# Swaps in a nanobody against a bacterial putative acetyltransferase

The target, a putative acetyltransferase from Bacteria: METEVFERYIDLKKPFVATDGERILGYSDLQPDGLIDHFYCHHQFQGQGVGRALMNVIHEKAIEMSLPKLYSYVSITAKPFYHHFGFNIVRENEANVRGVGLKNFLMEKEIG

The starting nanobody, numbered sequentially like the target: QVQLQESGGGLVQAGGSLRLSCAASGRTSDIDIVGWFRKAPGKEREFVAAIILIGDSTYYADSVKGRFAFSRDNAKNTVYLQMNSLKPEDTAVYYCVALTFEALGTSLGDGYDYWGQGTQVTVSS

Predicted structure:
Amino acid sequence: METEVFERYIDLKKPFVATDGERILGYSDLQPDGLIDHFYCHHQFQGQGVGRALMNVIHEKAIEMSLPKLYSYVSITAKPFYHHFGFNIVRENEANVRGVGLKNFLMEKEIG
Amino acid sequence: QVQLQESGGGLVQAGGSLRLSCAASGRTSDIDIVGWFRKAPGKEREFVAAIILIGDSTYYADSVKGRFAFSRDNAKNTVYLQMNSLKPEDTAVYYCVALTFEALGTSLGDGYDYWGQGTQVTVSS
């Protein structure tokens, strides 16, 4: 499967979109301060390289922007994914999602 | 749950214009992305365009850049695809898709897509 990621300049907070040409497989972003605010993969395409493709583009942009680190508020089910890419847990956090408190984790990765 | 209704297709001469509509109902506040794909006889379905509703970022396939443009009416939960300078190779059934994601936290979730039934666009030479 060839995954397309639509790169944009970071200065407009434009997200990265992944597609195989037949459906939208995921999207993510990178904020100027190093926050990954959105990271989503289609539920039927987990583990097929979509997340890797998006994370690779994020890392390339982080280097272009000379960011010292990346960070994200990561769900419990997404922790192994972020660990795989070198992020570490800094602390637990609680988010309000549609009126429900959900535990997530602040995870960070130092950039070279 | 999200339901989509496309409209605005039809027959048009090469060089002409059409505006497709994608009206959403159901849990429309959960929609993050609206996209358009098209399927022509004998070809695979292909990406045409997408809009990410937070921030209104738009994405277009190379074959339609400069000719197609999104707009939307949030009061009607409707996105539009303005299609200008149409070519015979744009002939296809156009499908609207809406993507939602389940946020188990703030920055990551599983995505689910919901598809319309399609609207035929025919461009005669």
């Amino acid at each position: 499967m060839e995954t397309e990621v639509f790169e944009r300049y970071i200065d407009l907070k434009k997200p990265f979109v992944a597609t195989d040409g037949e459906r939208i497989l995921g999207y993510s972003d990178l904020q100027p301060d190093g926050l990954i605010d959105h990271f989503y993969c289609h539920h039927q395409f987990q583990g097929q390289g979509v997340g890797r493709a998006l994370m690779n583009v994020i890392h390339e942009k982080a280097i272009e922007m000379s960011l010292p680190k990346l960070y994200s508020y990561v769900s419990i089910t997404a922790k192994p994914f972020y660990h795989h890419f070198g992020f570490n847990i800094v602390r637990e956090n609680e988010a309000n999602v549609r009126g429900v408190g959900l535990k997530n984790f602040l995870m960070e990765k130092e950039i070279g | 749950q999200v339901q989509l209704q496309e409209s605005g297709g039809g027959l048009v001469q090469a060089g002409g214009s059409l505006r497709l509509s994608c009206a959403a109902s159901g849990r429309t506040s959960d929609i993050d992305i609206v996209g358009w794909f098209r399927k022509a006889p004998g070809k695979e379905r292909e990406f045409v365009a997408a809009i990410i509703l937070i921030g209104d970022s738009t994405y277009y396939a190379d074959s339609v850049k400069g000719r197609f443009a999104f707009s939307r009416d949030n009061a009607k939960n409707t996105v539009y695809l303005q299609m200008n300078s149409l070519k015979p190779e744009d002939t296809a059934v156009y499908y609207c898709v809406a993507l939602t994601f389940e946020a188990l936290g703030t920055s990551l979730g599983d995505g689910y897509d919901y598809w319309g039934q399609g609207t035929q666009v025919t461009v005669s030479s």

All structures and binding effects described here were computed, and none were measured.

1. The first mutant changed the binder's CDR3, T to G at position 106 and D to V at 110, and was predicted to perform better than the start. The starting nanobody had no reliable placement on the target. Now G106 grazed the target's Y73 and S75, and V110 rested on its H43. Added flexibility or the lost charge may have let the loop settle. Both swaps were carried forward.

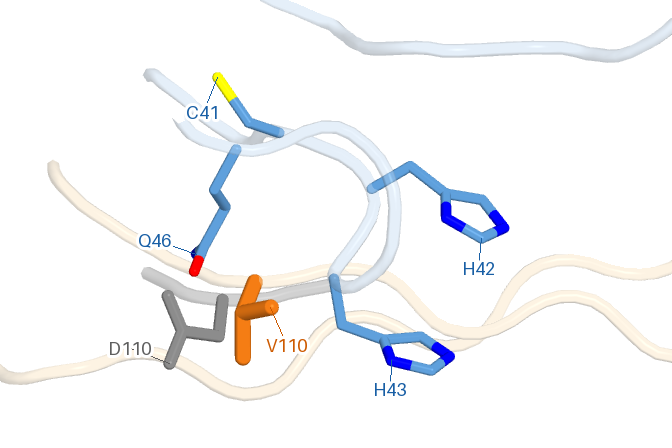
D to V at binder position 110 near target C41, H42, H43 and Q46, with the old side chain gray, the new one orange and target residues blue. These views use one predicted model apiece and draw its polar contacts as dashes; the description keeps to bonds found in a majority of the models.

2. Introduced into CDR3, S to T at position 107 and Y to L at 112 were a large setback for predicted binding. S107 had hydrogen-bonded to the target's S72 and Y82, and Y112 had lain against its H43. The mutant could not be placed reliably. Threonine's extra methyl may have crowded a snug polar site, or the aromatic ring may have been missed.

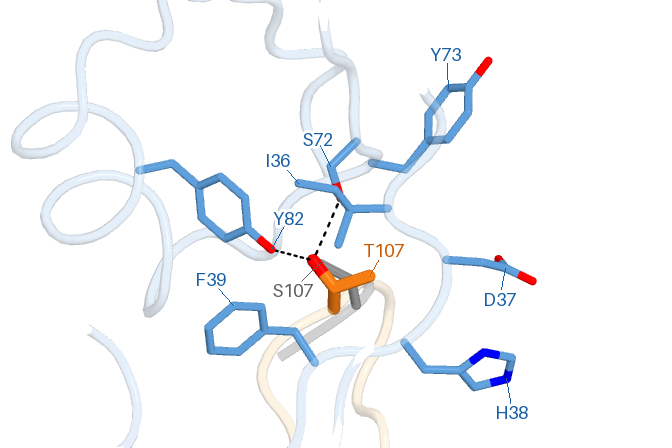
S to T at binder position 107, with target D37, F39, S72, Y73 and Y82.

3. Next came L to G at position 108 alone, which left predicted binding about the same. The leucine had leaned on the target's F39, A78 and F81, whereas glycine only brushed F39 and Y40. Nearby, the binder traded a backbone hydrogen bond to target S75 for one to target N104. The leucine's hydrophobic contact seemed dispensable, but the swap was not kept.

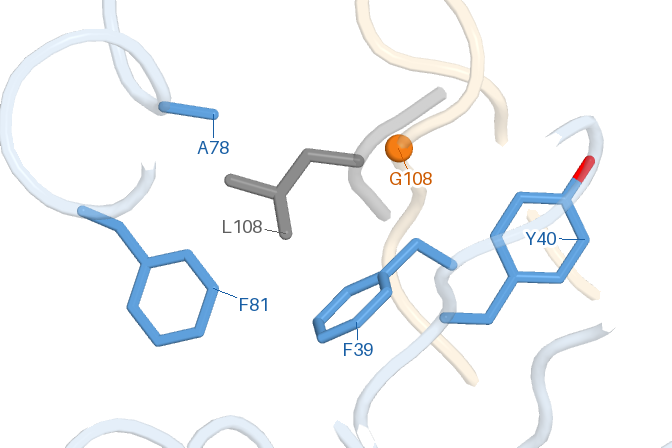
L to G at binder position 108, with target F39, Y40, A78 and F81.

4. The mutant pairing L to G at position 108 with G to L at 111 was predicted to outperform the best design so far. L111 preserved the backbone hydrogen bonds to target C41 and H43 and added a side chain against G26, Y40, C41 and H42. G108 now paired with the backbone of target F39. Since G108 alone had been neutral, the gain pointed to leucine covering these strands, perhaps helped by the glycine. Both were kept.

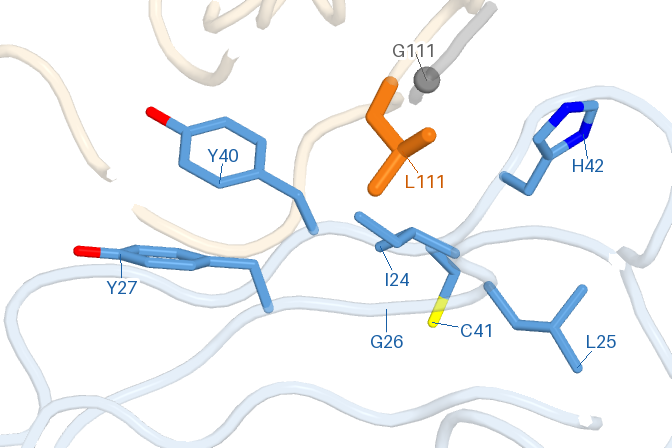
G to L at binder position 111, with target G26, Y40, C41 and H42.

5. E to D at position 102 with L to F at 104 set predicted binding back sharply. The binder's E102 had just reached target Y40, and the shorter aspartate held no lasting contact. F104 skimmed the target's S75 and L102 as leucine had. The binder's R27 also came near target R98, a possible repulsion, but these small changes hardly explained so large a drop.

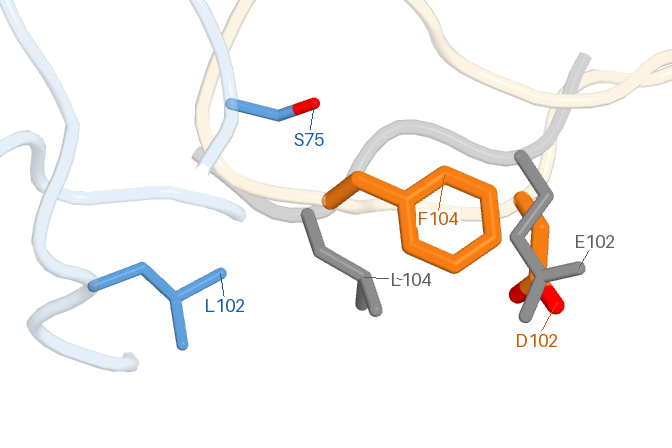
L to F at binder position 104 and E to D at 102, with target S75 and L102.

6. Then came F to Y at position 101 with L to Y at 111, which badly hurt predicted binding. F101 had sat against the target's Y27 and Y40, and L111 also touched Y40. With the tyrosines, no dependable pose emerged. An added hydroxyl at 101 or a bulky ring at 111 could have disturbed this closely fitted patch.

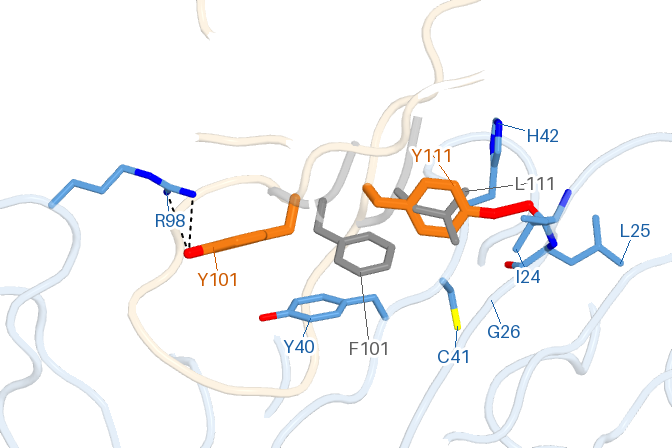
L to Y at binder position 111 and F to Y at 101, with target G26, Y40, H42 and R98.

7. With T to I at position 58 in CDR2 and L to K at 111, the mutant was predicted to perform far worse than the best design so far. T58 had made a backbone hydrogen bond to target K14, but the mutant had no settled placement. Putting a charge where leucine had covered the target's G26 and Y40 was a plausible cause, though not an isolated one.

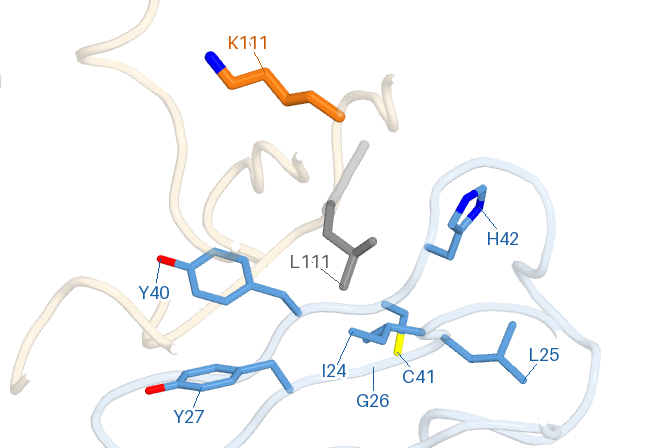
L to K at binder position 111, laid onto the earlier design's pose, with target G26, Y40, C41 and H42.

8. G to R at position 108 and G to Q at 109 were a major setback for modelled binding. Both glycines had paired with the backbone of target F39, and G109 with C41 too. The mutant lost any credible pose. Leucine had been tolerated at 108, so I would suspect the charge there, or a lack of room at 109.

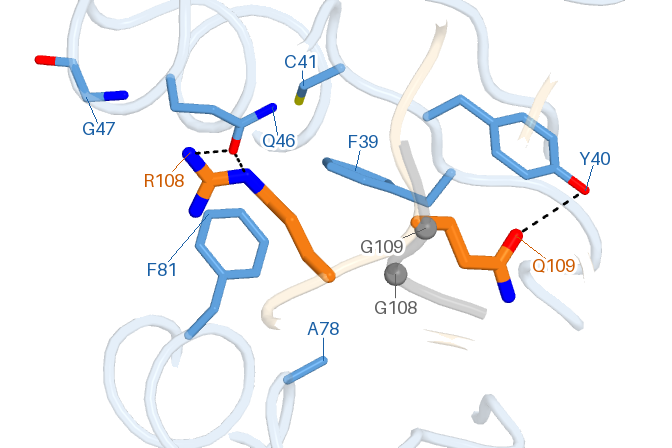
G to R at binder position 108 and G to Q at 109, with target F39, Y40, C41 and F81.

9. The next pair, L to Y at position 104 and L to T at 111, greatly weakened predicted binding. Y104 stayed peripheral, adding only a glancing touch on target T77. T111 retained the backbone bonds to target C41 and H43 but gave up the leucine's side-chain packing. Threonine was probably too short and polar for that surface, although the tyrosine may have contributed.

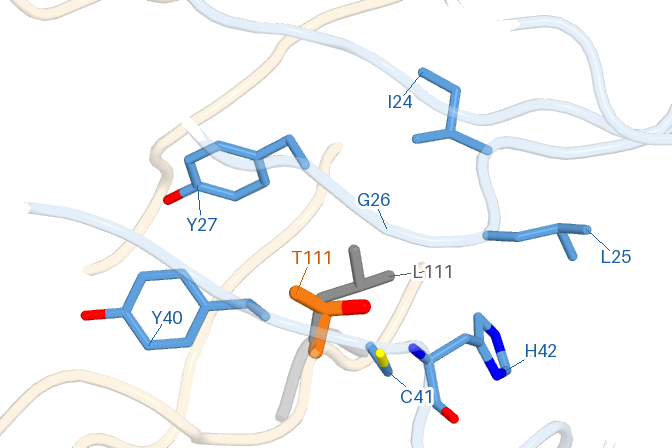
L to T at binder position 111, with target G26, Y40, C41 and H42.

10. The mutant with A to T at position 50 in CDR2 and G to L at 109 fared far worse in prediction than the best design so far. A50 had lightly touched target I24, while G109 had bonded to the backbone of target F39 and C41. No trustworthy pose remained. As in mutant 8, a side chain at 109 may have obstructed the close approach of the two backbones.

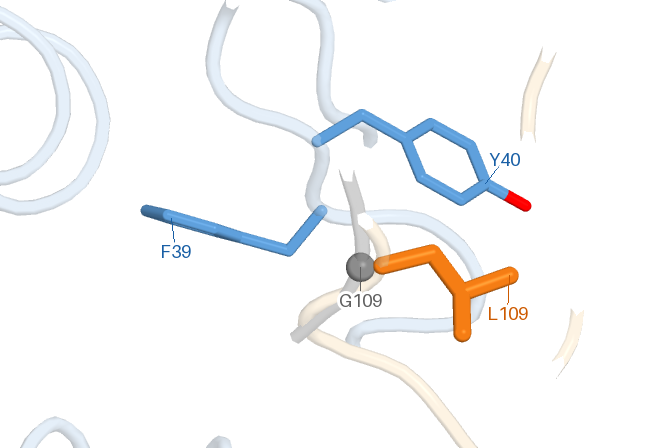
G to L at binder position 109, with target F39 and Y40.

11. Introduced alone, L to V at position 99 in CDR3 improved predicted binding. Both residues sat against target I24, so the contacts did not explain the gain. The smaller, beta-branched valine may have fitted more comfortably or steadied the base of the loop. It was carried forward.

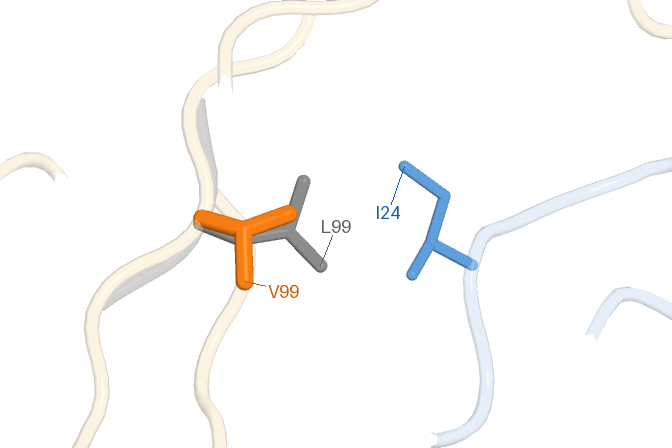
L to V at binder position 99, with target I24.

12. In CDR2, S to D at position 57 with Y to P at 59 hurt predicted binding. Y59 had lain on the target's P15 and V17 and hydrogen-bonded to the P15 backbone, while S57 had grazed K14 and P15. Both new residues met target R8 instead, and D57 also reached I10. Proline has neither an aromatic ring nor a hydroxyl, which may have cost CDR2 its foothold.

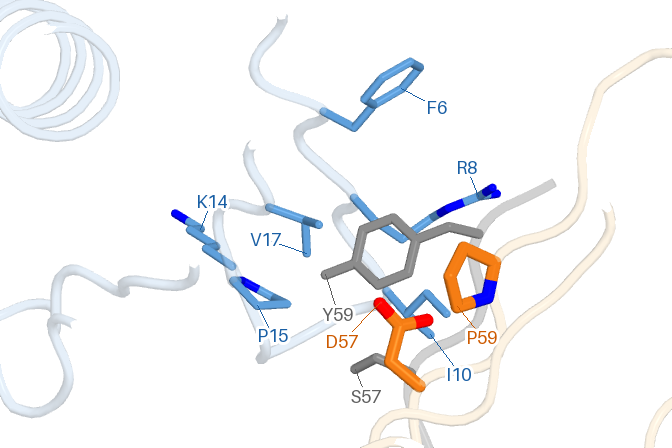
Y to P at binder position 59 and S to D at 57, with target R8, I10, P15 and V17.

13. The mutant with L to K at position 104 was predicted to perform on par with the best design so far. Leucine had skimmed the target's S75 and L102, and lysine skimmed S75 and T77. Tolerance of a charge suggested an exposed position contributing little. The leucine stayed.

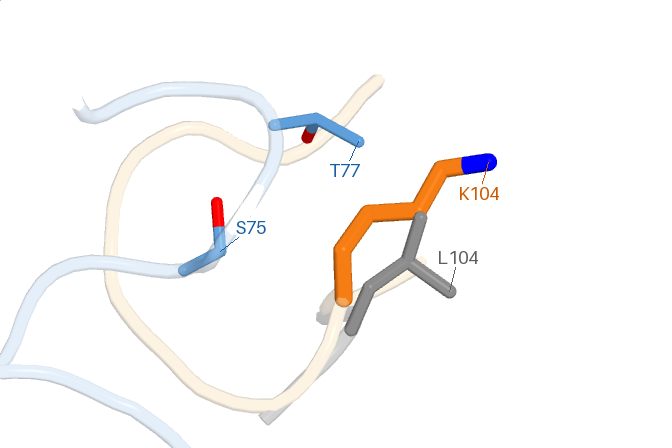
L to K at binder position 104, with target S75 and T77.

14. Together, I to V at position 52, S to W at 57, L to G at 104 and V to S at 110 improved modelled binding. W57 spread over the target's K13, K14 and P15, a loop that serine had scarcely reached, and the binder's T58 regained its backbone bond to K14. V52 still met target Y27, S110 still met H43, and G104 stayed marginal. A broad ring suits proline and lysine stems, making tryptophan an attractive but unproven explanation. All four were kept.

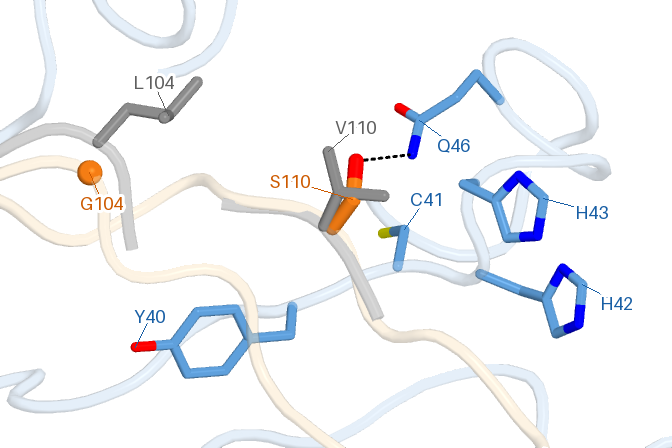
V to S at binder position 110 and L to G at 104, with target Y40, H42, H43 and Q46.

15. Then came Y to V at position 59, G to I at 106, S to A at 107 and S to A at 110, which lowered predicted binding. V59 lost the tyrosine's hold on target K14, P15 and V17. A107 lacked serine's hydrogen bonds to target S72 and Y82 and lay against F39 and F81 instead. I106 moved to target Q46 and F81, while A110 stayed on H43. CDR3 had apparently shifted, and its new packing did not seem to repay the lost bonds.

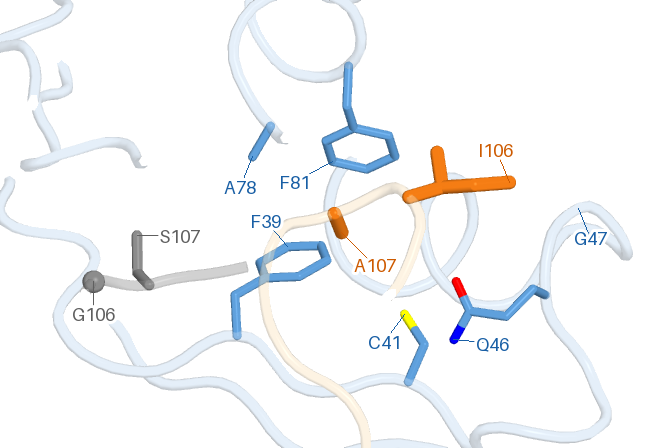
S to A at binder position 107 and G to I at 106, with the old binder laid onto the new pose beside target F39, Q46 and F81.

16. With Y to R at position 59 and G to K at 105, the mutant was predicted to do worse than the best design so far. R59 left the target's P15 patch and only brushed F6, E7 and Y9. K105 lost the glycine's backbone bond to target N104, and the binder's T58 and G108 lost theirs to target K14 and S75. Again, replacing Y59 accompanied a loosened CDR2, though the lysine may have shared the blame.

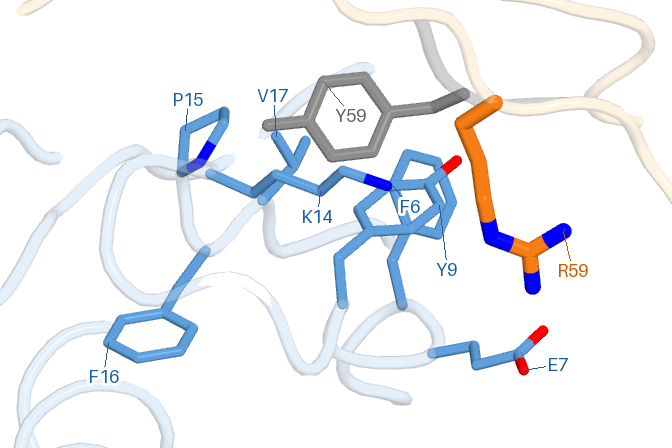
Y to R at binder position 59, with target F6, E7, Y9, P15 and V17.

17. S to I at position 107 with L to G at 111 was a severe setback for predicted binding. I107 kept the backbone bonds to target Y73 and S75 and pressed against I36, H38, F39 and Y82, but had no hydroxyl for S72 and Y82. G111 gave up the leucine's packing, and the binder's G109 came unpaired from target F39 and C41. A new salt bridge from binder D30 to target R98 evidently did not compensate.

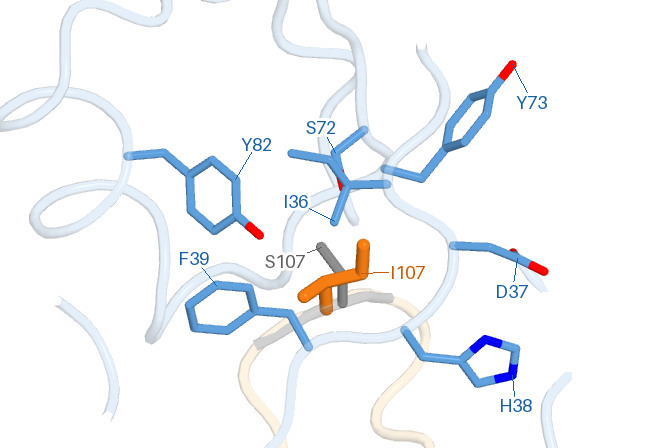
S to I at binder position 107, with target I36, H38, F39, S72 and Y82.

The best design overall was mutant 14, carrying V52, W57, V99, G104, G106, G108, S110 and L111. It was predicted to bind far better than the start, with a confidently modelled interface.

Its sequence: QVQLQESGGGLVQAGGSLRLSCAASGRTSDIDIVGWFRKAPGKEREFVAAIVLIGDWTYYADSVKGRFAFSRDNAKNTVYLQMNSLKPEDTAVYYCVAVTFEAGGGSGGSLYDYWGQGTQVTVSS

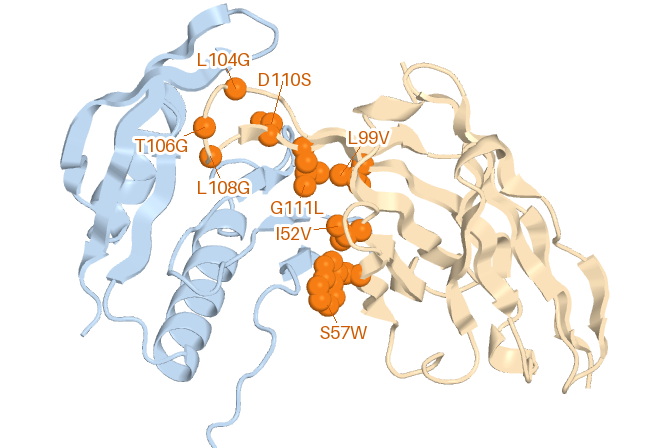
The final complex, with the target pale blue, the binder pale orange and side chains that differ from the start as orange spheres.

The predictions favored a CDR3 that paired its backbone with the target from F39 to H43, with glycine at binder position 109, glycine sufficing at 108, and leucine at 111 over target G26, Y40 and H42. They favored a small hydroxyl side chain, S107, for target S72 and Y82, and valine at 99 against target I24. Binder aromatics covered other patches: F101 on target Y27 and Y40, Y112 on H43, and W57 and Y59 around P15. Framework residues F37 and W115, along with D113's salt bridge, held the target's loop around R23, but were never varied.

The changes to avoid, by these predictions, were side chains at 109, charged, polar or aromatic replacements for L111, and loss of S107 or Y59. Each was tested only alongside other swaps, so these cautions rest on recurring patterns.